Q: One histidine stands out on the face of FliT that this nanobody is meant to grip. It is the only histidine there, and it sits in a short loop while most of its neighbours lie on helices. Here are the two chains, each numbered straight along as shown.

Target, the flagella biosynthesis regulatory protein FliT from Erwiniaceae, possibly one domain of it: MSHLPHVFETYQHLLSLSQNMLRLANDGEWDALIATEVDYVSAVEKMALVTQKHSLSDRTLQQIRPVLRHLIDNETEVKRLLQQRQDELSRLIAGSTTQRNVLHAYGNLSGQLLMPHDHN

Starting nanobody: QVQLVESGGGLVQAGGSLRLSCAASRSTFLIIRMGWYRQAPGKQRELVADITRRGSTNYADSVKGRFTIARDNAKNTAYLQMNSLKPEDTAVYYCNARYALLPDLSLWGQGTQVTVSS

The two are predicted to dock like this:
Amino acid sequence: MSHLPHVFETYQHLLSLSQNMLRLANDGEWDALIATEVDYVSAVEKMALVTQKHSLSDRTLQQIRPVLRHLIDNETEVKRLLQQRQDELSRLIAGSTTQRNVLHAYGNLSGQLLMPHDHN
Amino acid sequence: QVQLVESGGGLVQAGGSLRLSCAASRSTFLIIRMGWYRQAPGKQRELVADITRRGSTNYADSVKGRFTIARDNAKNTAYLQMNSLKPEDTAVYYCNARYALLPDLSLWGQGTQVTVSS
């Protein structure tokens, strides 16, 4: 039974990171959002290693499903806000190379977070 | 909830090629692995290939060198390129996705038939 407390603690940690990412996206704190998304992905991968060795009961799965849905919904909203920011910068950037470079960096990172290539 | 939709199956002569696609309805970091299983009539479902978000791949011995799996995270889609097809590759091919946080919770597509004629 030592495994169930670790599972719930890990979900609580992921929820905290997820909620922080959503707050950072709403606040326009894009550099901090990028750093937090890296932490989130690392935490997801670490959790996958921990939980691959367990068969979870149906009761536990029912308790976790709402958390999983919330995490997925938060990811969707963060991506929406990033896309909205990218669109706004594209409209503003016609006259500024510096703003274009920032938009390119954020646009690439958003796509890269969906298709990470950094572990090779 | 995320849904998986396969496409690209069909009838092909031995030695031919097919490309299967599996599209997930939502993108999420929580899907850590996507892959393909196949089931021939009267047989157990078996792993064909899978791929992680970071691009690490795994193949069944029977398909190594003939099949290639790829993943486009931006499109939420996995692809299985099947070359040098043999009659024993005939099966229903199912897309599968695994959540990181619930290893017993897998997503399955509806299946797509691949038939290889001799």

A: That histidine is His54, with Ser55 and Leu56 beside it. The helices around it offer greasy residues such as Leu68 and Ile72, along with charged ones: Glu45, Arg65, Glu75 and Lys79. Every structure and every binding outcome discussed here is a computer prediction, not a measurement, so whether any of these designs really binds is unknown. The starting nanobody is the first incumbent, and the model does not settle on how it sits against FliT.

Q: The first step makes two swaps, Ser27→Pro + Leu105→Trp. Position 27 is in CDR1 and 105 is in CDR3. What happens?

A: Computed binding stays about level, so the incumbent is unchanged. Neither the old residues nor the new ones have a dependable placement on the target. Proline stiffens a chain and tryptophan adds a large aromatic surface, but the contacts cannot say what either does here.

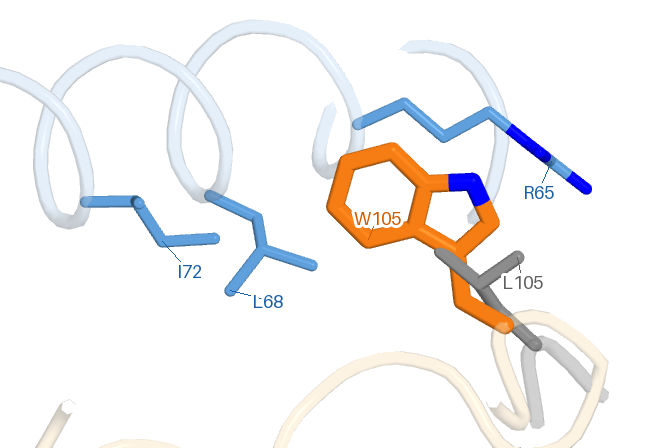
Ser27→Pro + Leu105→Trp: a close-up of Leu105→Trp with the old binder laid onto the new pose, showing the old side chain in gray, the new one in orange and target residues Arg65, Leu68 and Ile72 in blue. Only one of the repeated predictions is pictured each time, with dashes for its possible hydrogen bonds; the text follows the consensus of the predictions, so the two can differ.

Q: Next is Arg54→Tyr in CDR2, against the same starting design. It trades a positive charge for an aromatic ring. Does that help?

A: It comes out behind in the prediction, and Arg54 stays. Neither version has a reliable pose, so no contact explains the drop. One inference is that the positive charge is useful near this target's acidic residues.

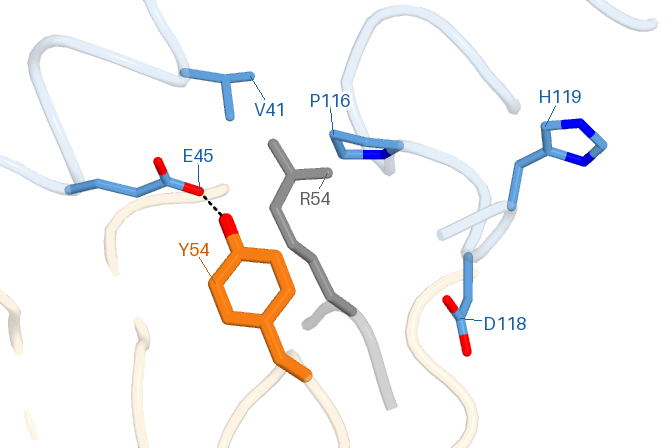
Arg54→Tyr in close-up, with target residues Val41, Glu45, Pro116, Asp118 and His119.

Q: Right beside it in CDR2 is Gly55→Met, which puts a long, greasy side chain where there was none. How does it fare?

A: Predicted binding is about the same, and the incumbent keeps Gly55. The model gives no trustworthy position for either residue, so the result says little about whether methionine suits this spot.

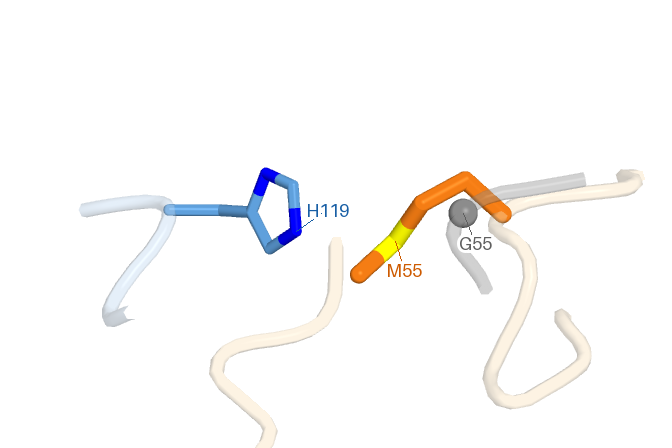
Gly55→Met in close-up, with target residue His119.

Q: The following step pairs Phe29→Met in CDR1 with Tyr99→Leu in CDR3. Both replace an aromatic residue with an aliphatic one. What is the outcome?

A: The pair neither gains nor loses noticeably in the prediction, so neither swap is kept. Contacts do appear in the variant: Met29 lies against Glu37, Tyr40, Glu75 and Leu113, and its backbone hydrogen bonds to Glu75, while Leu99 only grazes Leu68. With no settled starting pose to compare, these contacts cannot be called gains, and they bring no predicted improvement.

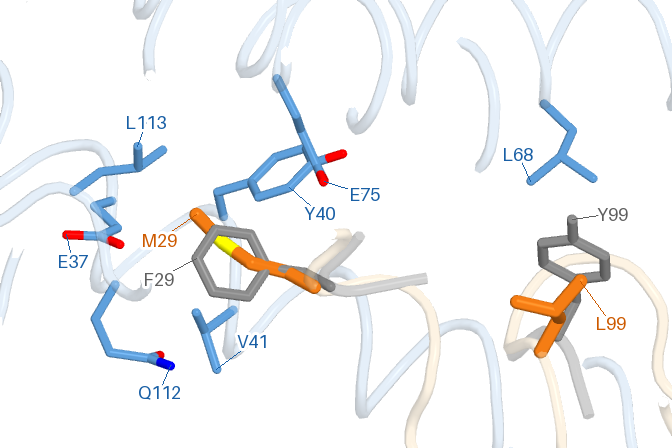
Phe29→Met + Tyr99→Leu in close-up, with target residues Glu37, Tyr40, Val41, Leu68, Glu75, Gln112 and Leu113.

Q: Now two CDR3 swaps go into the starting design together, Tyr99→Phe + Pro103→Gly. One removes a hydroxyl, the other a ring that restrains the backbone. Where does that lead?

A: Predicted binding is far stronger, and both swaps are carried forward in a new incumbent. The modelled pose is now clear enough to read: Phe99 rests on Leu68, and Gly103 lies lightly near Thr51, Gln52, His54 and Leu56. Phenylalanine is less polar than tyrosine, which may suit Leu68 better, but the two swaps were never separated, so the credit is shared.

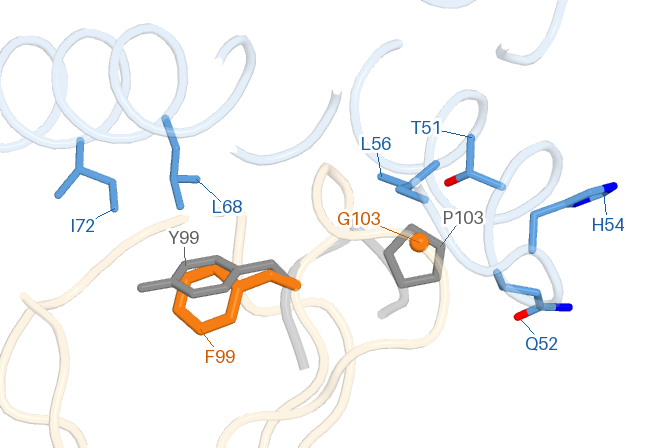
Tyr99→Phe + Pro103→Gly in close-up, with target residues Thr51, Gln52, His54, Leu56, Leu68 and Ile72.

Q: With that incumbent in place, CDR1 gets Phe29→Leu, which is still greasy but smaller. What does the model make of it?

A: This swap is predicted to destabilize the complex by a large margin, so Phe29 stays. In the incumbent, Phe29 covers Glu37, Tyr40, Val41 and Glu75, and its backbone hydrogen bonds to Glu75. With Leu29 the pose is no longer dependable. Leucine is the shorter side chain and probably covers this patch less well.

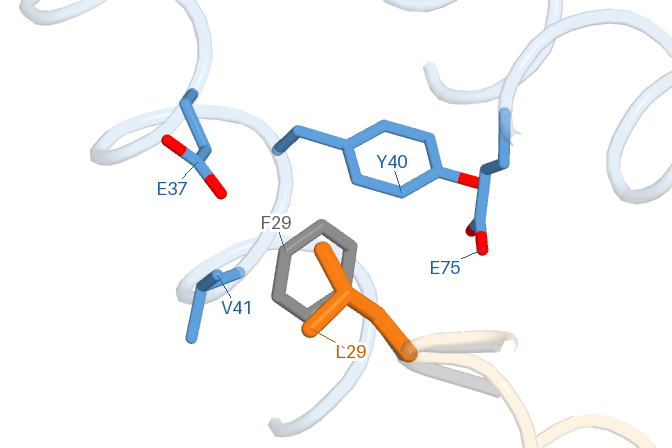
Phe29→Leu in close-up, with target residues Glu37, Tyr40, Val41 and Glu75.

Q: Two places earlier in CDR1, Ser27→Asp adds a negative charge. Does the target welcome it?

A: Computed binding goes down, and Ser27 is retained. The serine makes only slight contact with Glu75 and Lys79, whereas Asp27 forms a salt bridge with Lys79. Yet Asp104 in CDR3 loses its backbone-to-backbone hydrogen bond with His54 and its contacts with Lys53 and His54. The new charge may also be repelled by nearby Glu75, which would offset part of the gain.

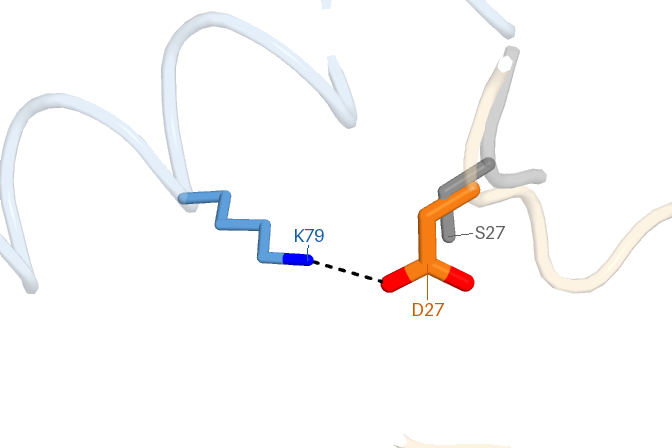
Ser27→Asp in close-up, with target residue Lys79.

Q: Two conservative CDR1 swaps come next, Leu30→Ile + Arg33→Lys. Greasy stays greasy and positive stays positive. Is that enough?

A: No, the pair comes out far behind in the prediction, and neither swap is adopted. Leu30 sits among Val44, Leu68, Leu71 and Ile72, while Arg33 has only a light touch on Gln52. In the variant, neither position keeps a reliable contact. Isoleucine branches differently from leucine, so shape may matter at 30 as well as greasiness, though the pair leaves each swap's share unknown.

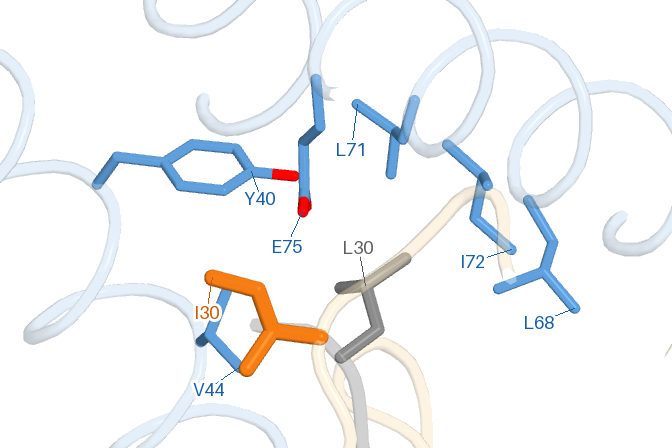
Leu30→Ile + Arg33→Lys: a close-up of Leu30→Ile, with the variant laid onto the earlier design's pose and target residues Tyr40, Val44, Leu68, Leu71, Ile72 and Glu75.

Q: Back in CDR3, the step is Leu101→Phe + Gly103→Glu. Both side chains get bigger, and one gains a negative charge. What follows?

A: Predicted binding is far weaker, so Leu101 and Gly103 remain. Leu101 nestles against Tyr11, Leu14, Met47 and Leu68, and its backbone hydrogen bonds to Tyr11. Phe101 keeps those neighbours and adds Ile64, but that hydrogen bond goes. Glu103 leans on Gln52 in place of glycine's light contacts. The whole pose shifts, and Asp104 loses its contacts with Lys53 and His54. The added bulk may be what displaces the loop, though which swap matters more is unclear.

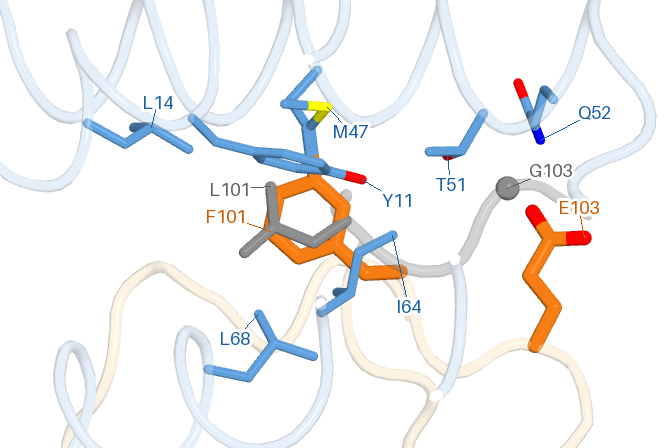
Leu101→Phe + Gly103→Glu in close-up, with target residues Tyr11, Leu14, Met47, Thr51, Gln52, Ile64 and Leu68.

Q: Arg54→Tyr returns on the current incumbent, joined by Ile32→Phe in CDR1. Does the new background change the answer?

A: It does not: the pair is predicted to destabilize the complex strongly, and the incumbent stands. Its Arg54 forms a salt bridge with Glu45, and Ile32 sits on Ala48. Both contacts vanish from the variant's uncertain pose. Tyrosine has no positive charge to pair with Glu45, which fits the earlier loss from this swap alone. What Ile32→Phe adds cannot be told.

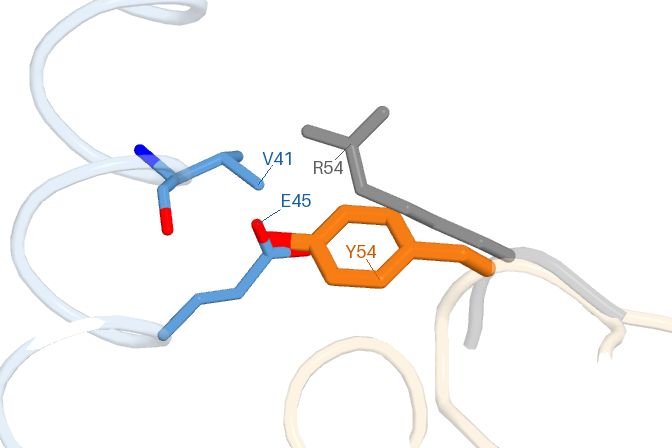
Ile32→Phe + Arg54→Tyr: a close-up of Arg54→Tyr, with the variant laid onto the earlier design's pose and target residues Val41 and Glu45.

Q: Then a single CDR3 swap, Leu105→Glu, puts a charge where a greasy side chain was. How does it do?

A: It comes out ahead in the prediction, by a plain margin, and Glu105 joins the incumbent. Leu105 rests on Leu61. Glu105 keeps that contact and gains a salt bridge with Arg65, while Asp104 gives up its contact with Lys53. The likely reason is the attraction of opposite charges, and here the swap stands alone.

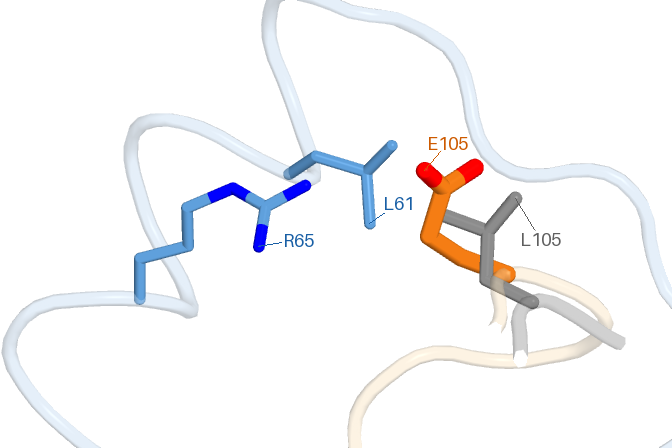
Leu105→Glu in close-up, with target residues Leu61 and Arg65.

Q: The next pair is Phe29→Ser in CDR1 and Gly103→Pro in CDR3. A large ring shrinks to a small polar group, and proline returns to 103. What is the result?

A: Predicted binding is weaker, so both swaps are dropped. Ser29 keeps the backbone hydrogen bond to Glu75 and adds another to the same residue, but Phe29's cover over Glu37, Tyr40 and Val41 is gone. Pro103 sits on Thr51. Asn73 and Leu102 pick up new neighbours, while Arg98 loses a hydrogen bond to the backbone of Gln52 and Asp104 lets go of His54. Serine is probably too small to fill phenylalanine's place, but the swaps came together.

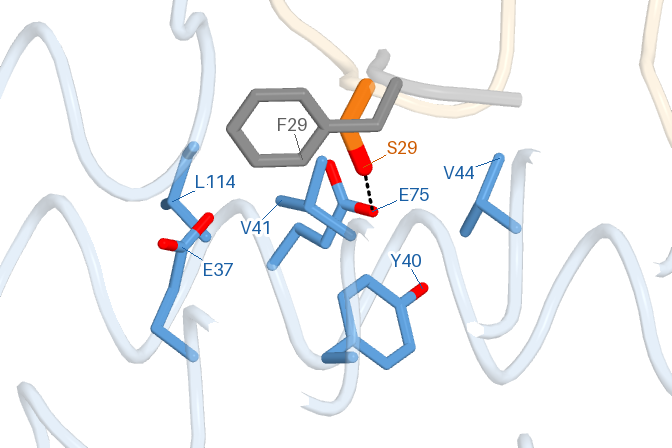
Phe29→Ser + Gly103→Pro: a close-up of Phe29→Ser, with target residues Glu37, Tyr40, Val41, Val44, Glu75 and Leu114.

Q: What about Phe99→His + Gly103→Arg, which brings two more polar side chains into CDR3?

A: Computed binding goes down sharply, and the incumbent is kept. Phe99's contact with Leu68 and Gly103's light ones around the His54 loop have no dependable counterpart in the variant. Histidine is more polar than phenylalanine and so probably a poorer partner for Leu68, though arginine at 103 could share the blame.

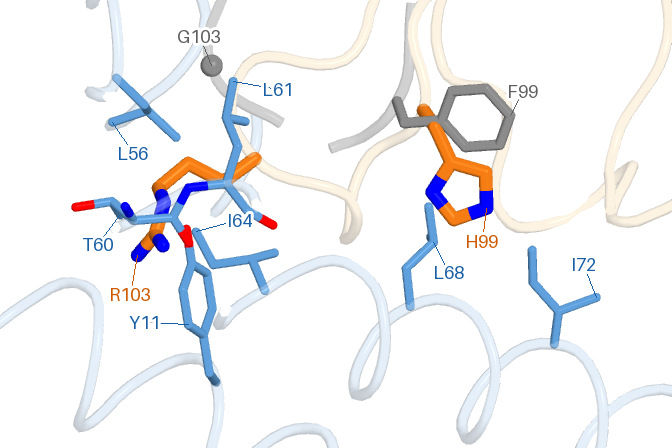
Phe99→His + Gly103→Arg in close-up, with the variant laid onto the earlier design's pose and target residues Tyr11, Leu56, Thr60, Leu61, Ile64, Leu68 and Ile72.

Q: Phe99→His is tried again, now with Gly103→Pro. Does a different partner rescue it?

A: No rescue appears: the pair is far behind the incumbent in the prediction, and neither swap is kept. Again, the contacts at 99 and 103 are not reliably replaced. The same mismatch between a polar ring and Leu68 may be at work. Two losses with different partners point towards His99, but neither step isolates it.

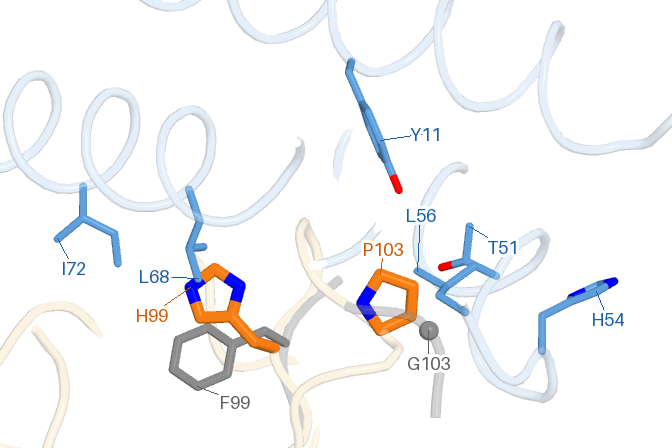
Phe99→His + Gly103→Pro in close-up, with the variant laid onto the earlier design's pose and target residues Tyr11, Thr51, His54, Leu56, Leu68 and Ile72.

Q: Position 29 comes up once more with Phe29→Lys, alongside Ser106→Pro near the end of CDR3. Can a charged chain work where phenylalanine sits?

A: The pair is predicted to stabilize the complex, a plain gain, and both swaps enter the incumbent. Lys29 lies along Tyr40 and Val41 and keeps the backbone hydrogen bond to Glu75, but the packing against Glu37 and Glu75 is gone. Position 106 has no steady target contact before or after. Leu102 gains Ile64, while Arg98 loses its hydrogen bond to the backbone of Gln52. Lysine's positive charge may suit this acidic neighbourhood, though no salt bridge is seen and proline's share is unknown.

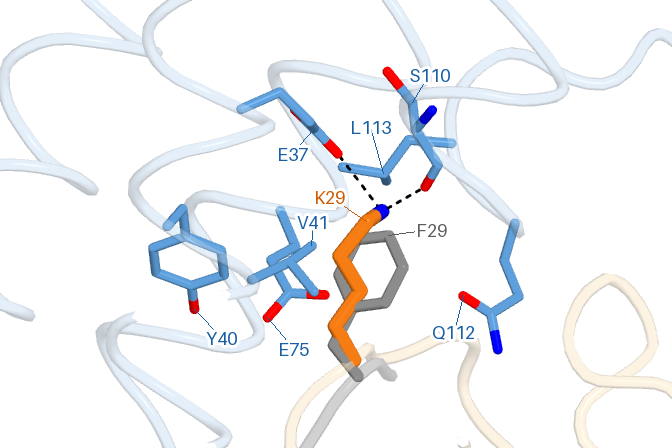
Phe29→Lys + Ser106→Pro: a close-up of Phe29→Lys, with target residues Glu37, Tyr40, Val41, Glu75, Ser110, Gln112 and Leu113.

Q: And Asp104→Ile, also in CDR3, which swaps a charged side chain for a greasy one?

A: Predicted binding is much weaker, and Asp104 stays. Asp104 shares a backbone-to-backbone hydrogen bond with His54, forms another hydrogen bond to Ser55 and sits against that serine. Ile104 turns up beside Arg65 and Leu68 instead, in a shifted pose. Leu101 loses its backbone hydrogen bond to Tyr11, and Leu102 its contact with Leu61. Isoleucine's side chain cannot hydrogen bond, which probably makes it a poor match for the polar loop.

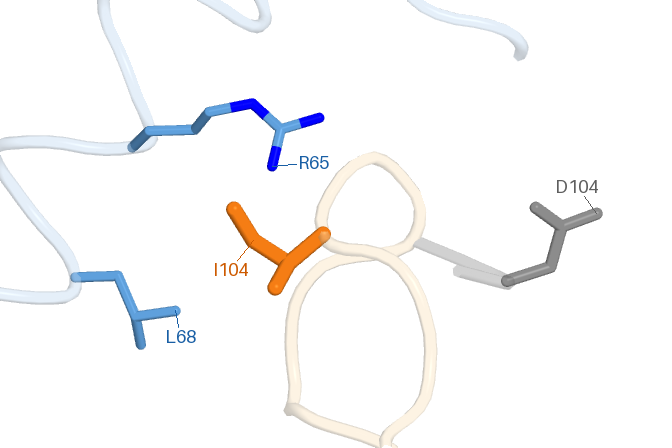
Asp104→Ile in close-up, with the old binder laid onto the new pose and target residues Arg65 and Leu68.

Q: So which design stands at the end?

A: The incumbent from the Phe29→Lys + Ser106→Pro step is the overall best. It carries Phe29→Lys, Tyr99→Phe, Pro103→Gly, Leu105→Glu and Ser106→Pro, and its predicted binding is far stronger than the starting design's, with a confident modelled interface.

Final nanobody: QVQLVESGGGLVQAGGSLRLSCAASRSTKLIIRMGWYRQAPGKQRELVADITRRGSTNYADSVKGRFTIARDNAKNTAYLQMNSLKPEDTAVYYCNARFALLGDEPLWGQGTQVTVSS

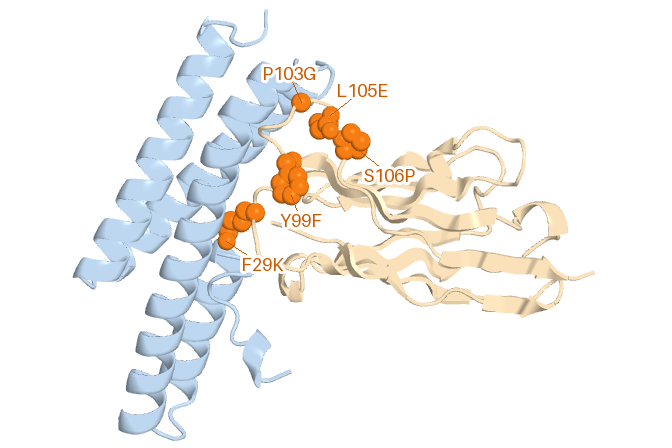
The whole final complex, with the target in pale blue, the binder in pale orange and the side chains that differ from the start as orange spheres.

Q: What does this target want from a binder, then?

A: The predictions favor a greasy core ringed by matched charges. In the core, Leu30, Phe99, Leu101 and Leu102 gather around Leu68, with Ile32 and Ala100 on Ala48. Keep 99 aromatic and nonpolar: histidine is best avoided, though it was only tried alongside other swaps. Leucine looks safest at 30 and 101, with the same caution.

Around the rim, keep a positive charge at 54 for Glu45 and a negative one at 105 for Arg65; each has support from a step of its own. Arg26, never varied, forms a salt bridge with Asp73. Position 29 seems to want a long side chain, with lysine ahead of phenylalanine in a paired step, while leucine alone does badly. At 27, avoid aspartate: its bridge to Lys79 does not pay off.

At the His54 loop, keep Asp104 for its hydrogen bonds, and keep 103 small, since glycine is in the best design and nothing larger improves on it, though every test there was paired.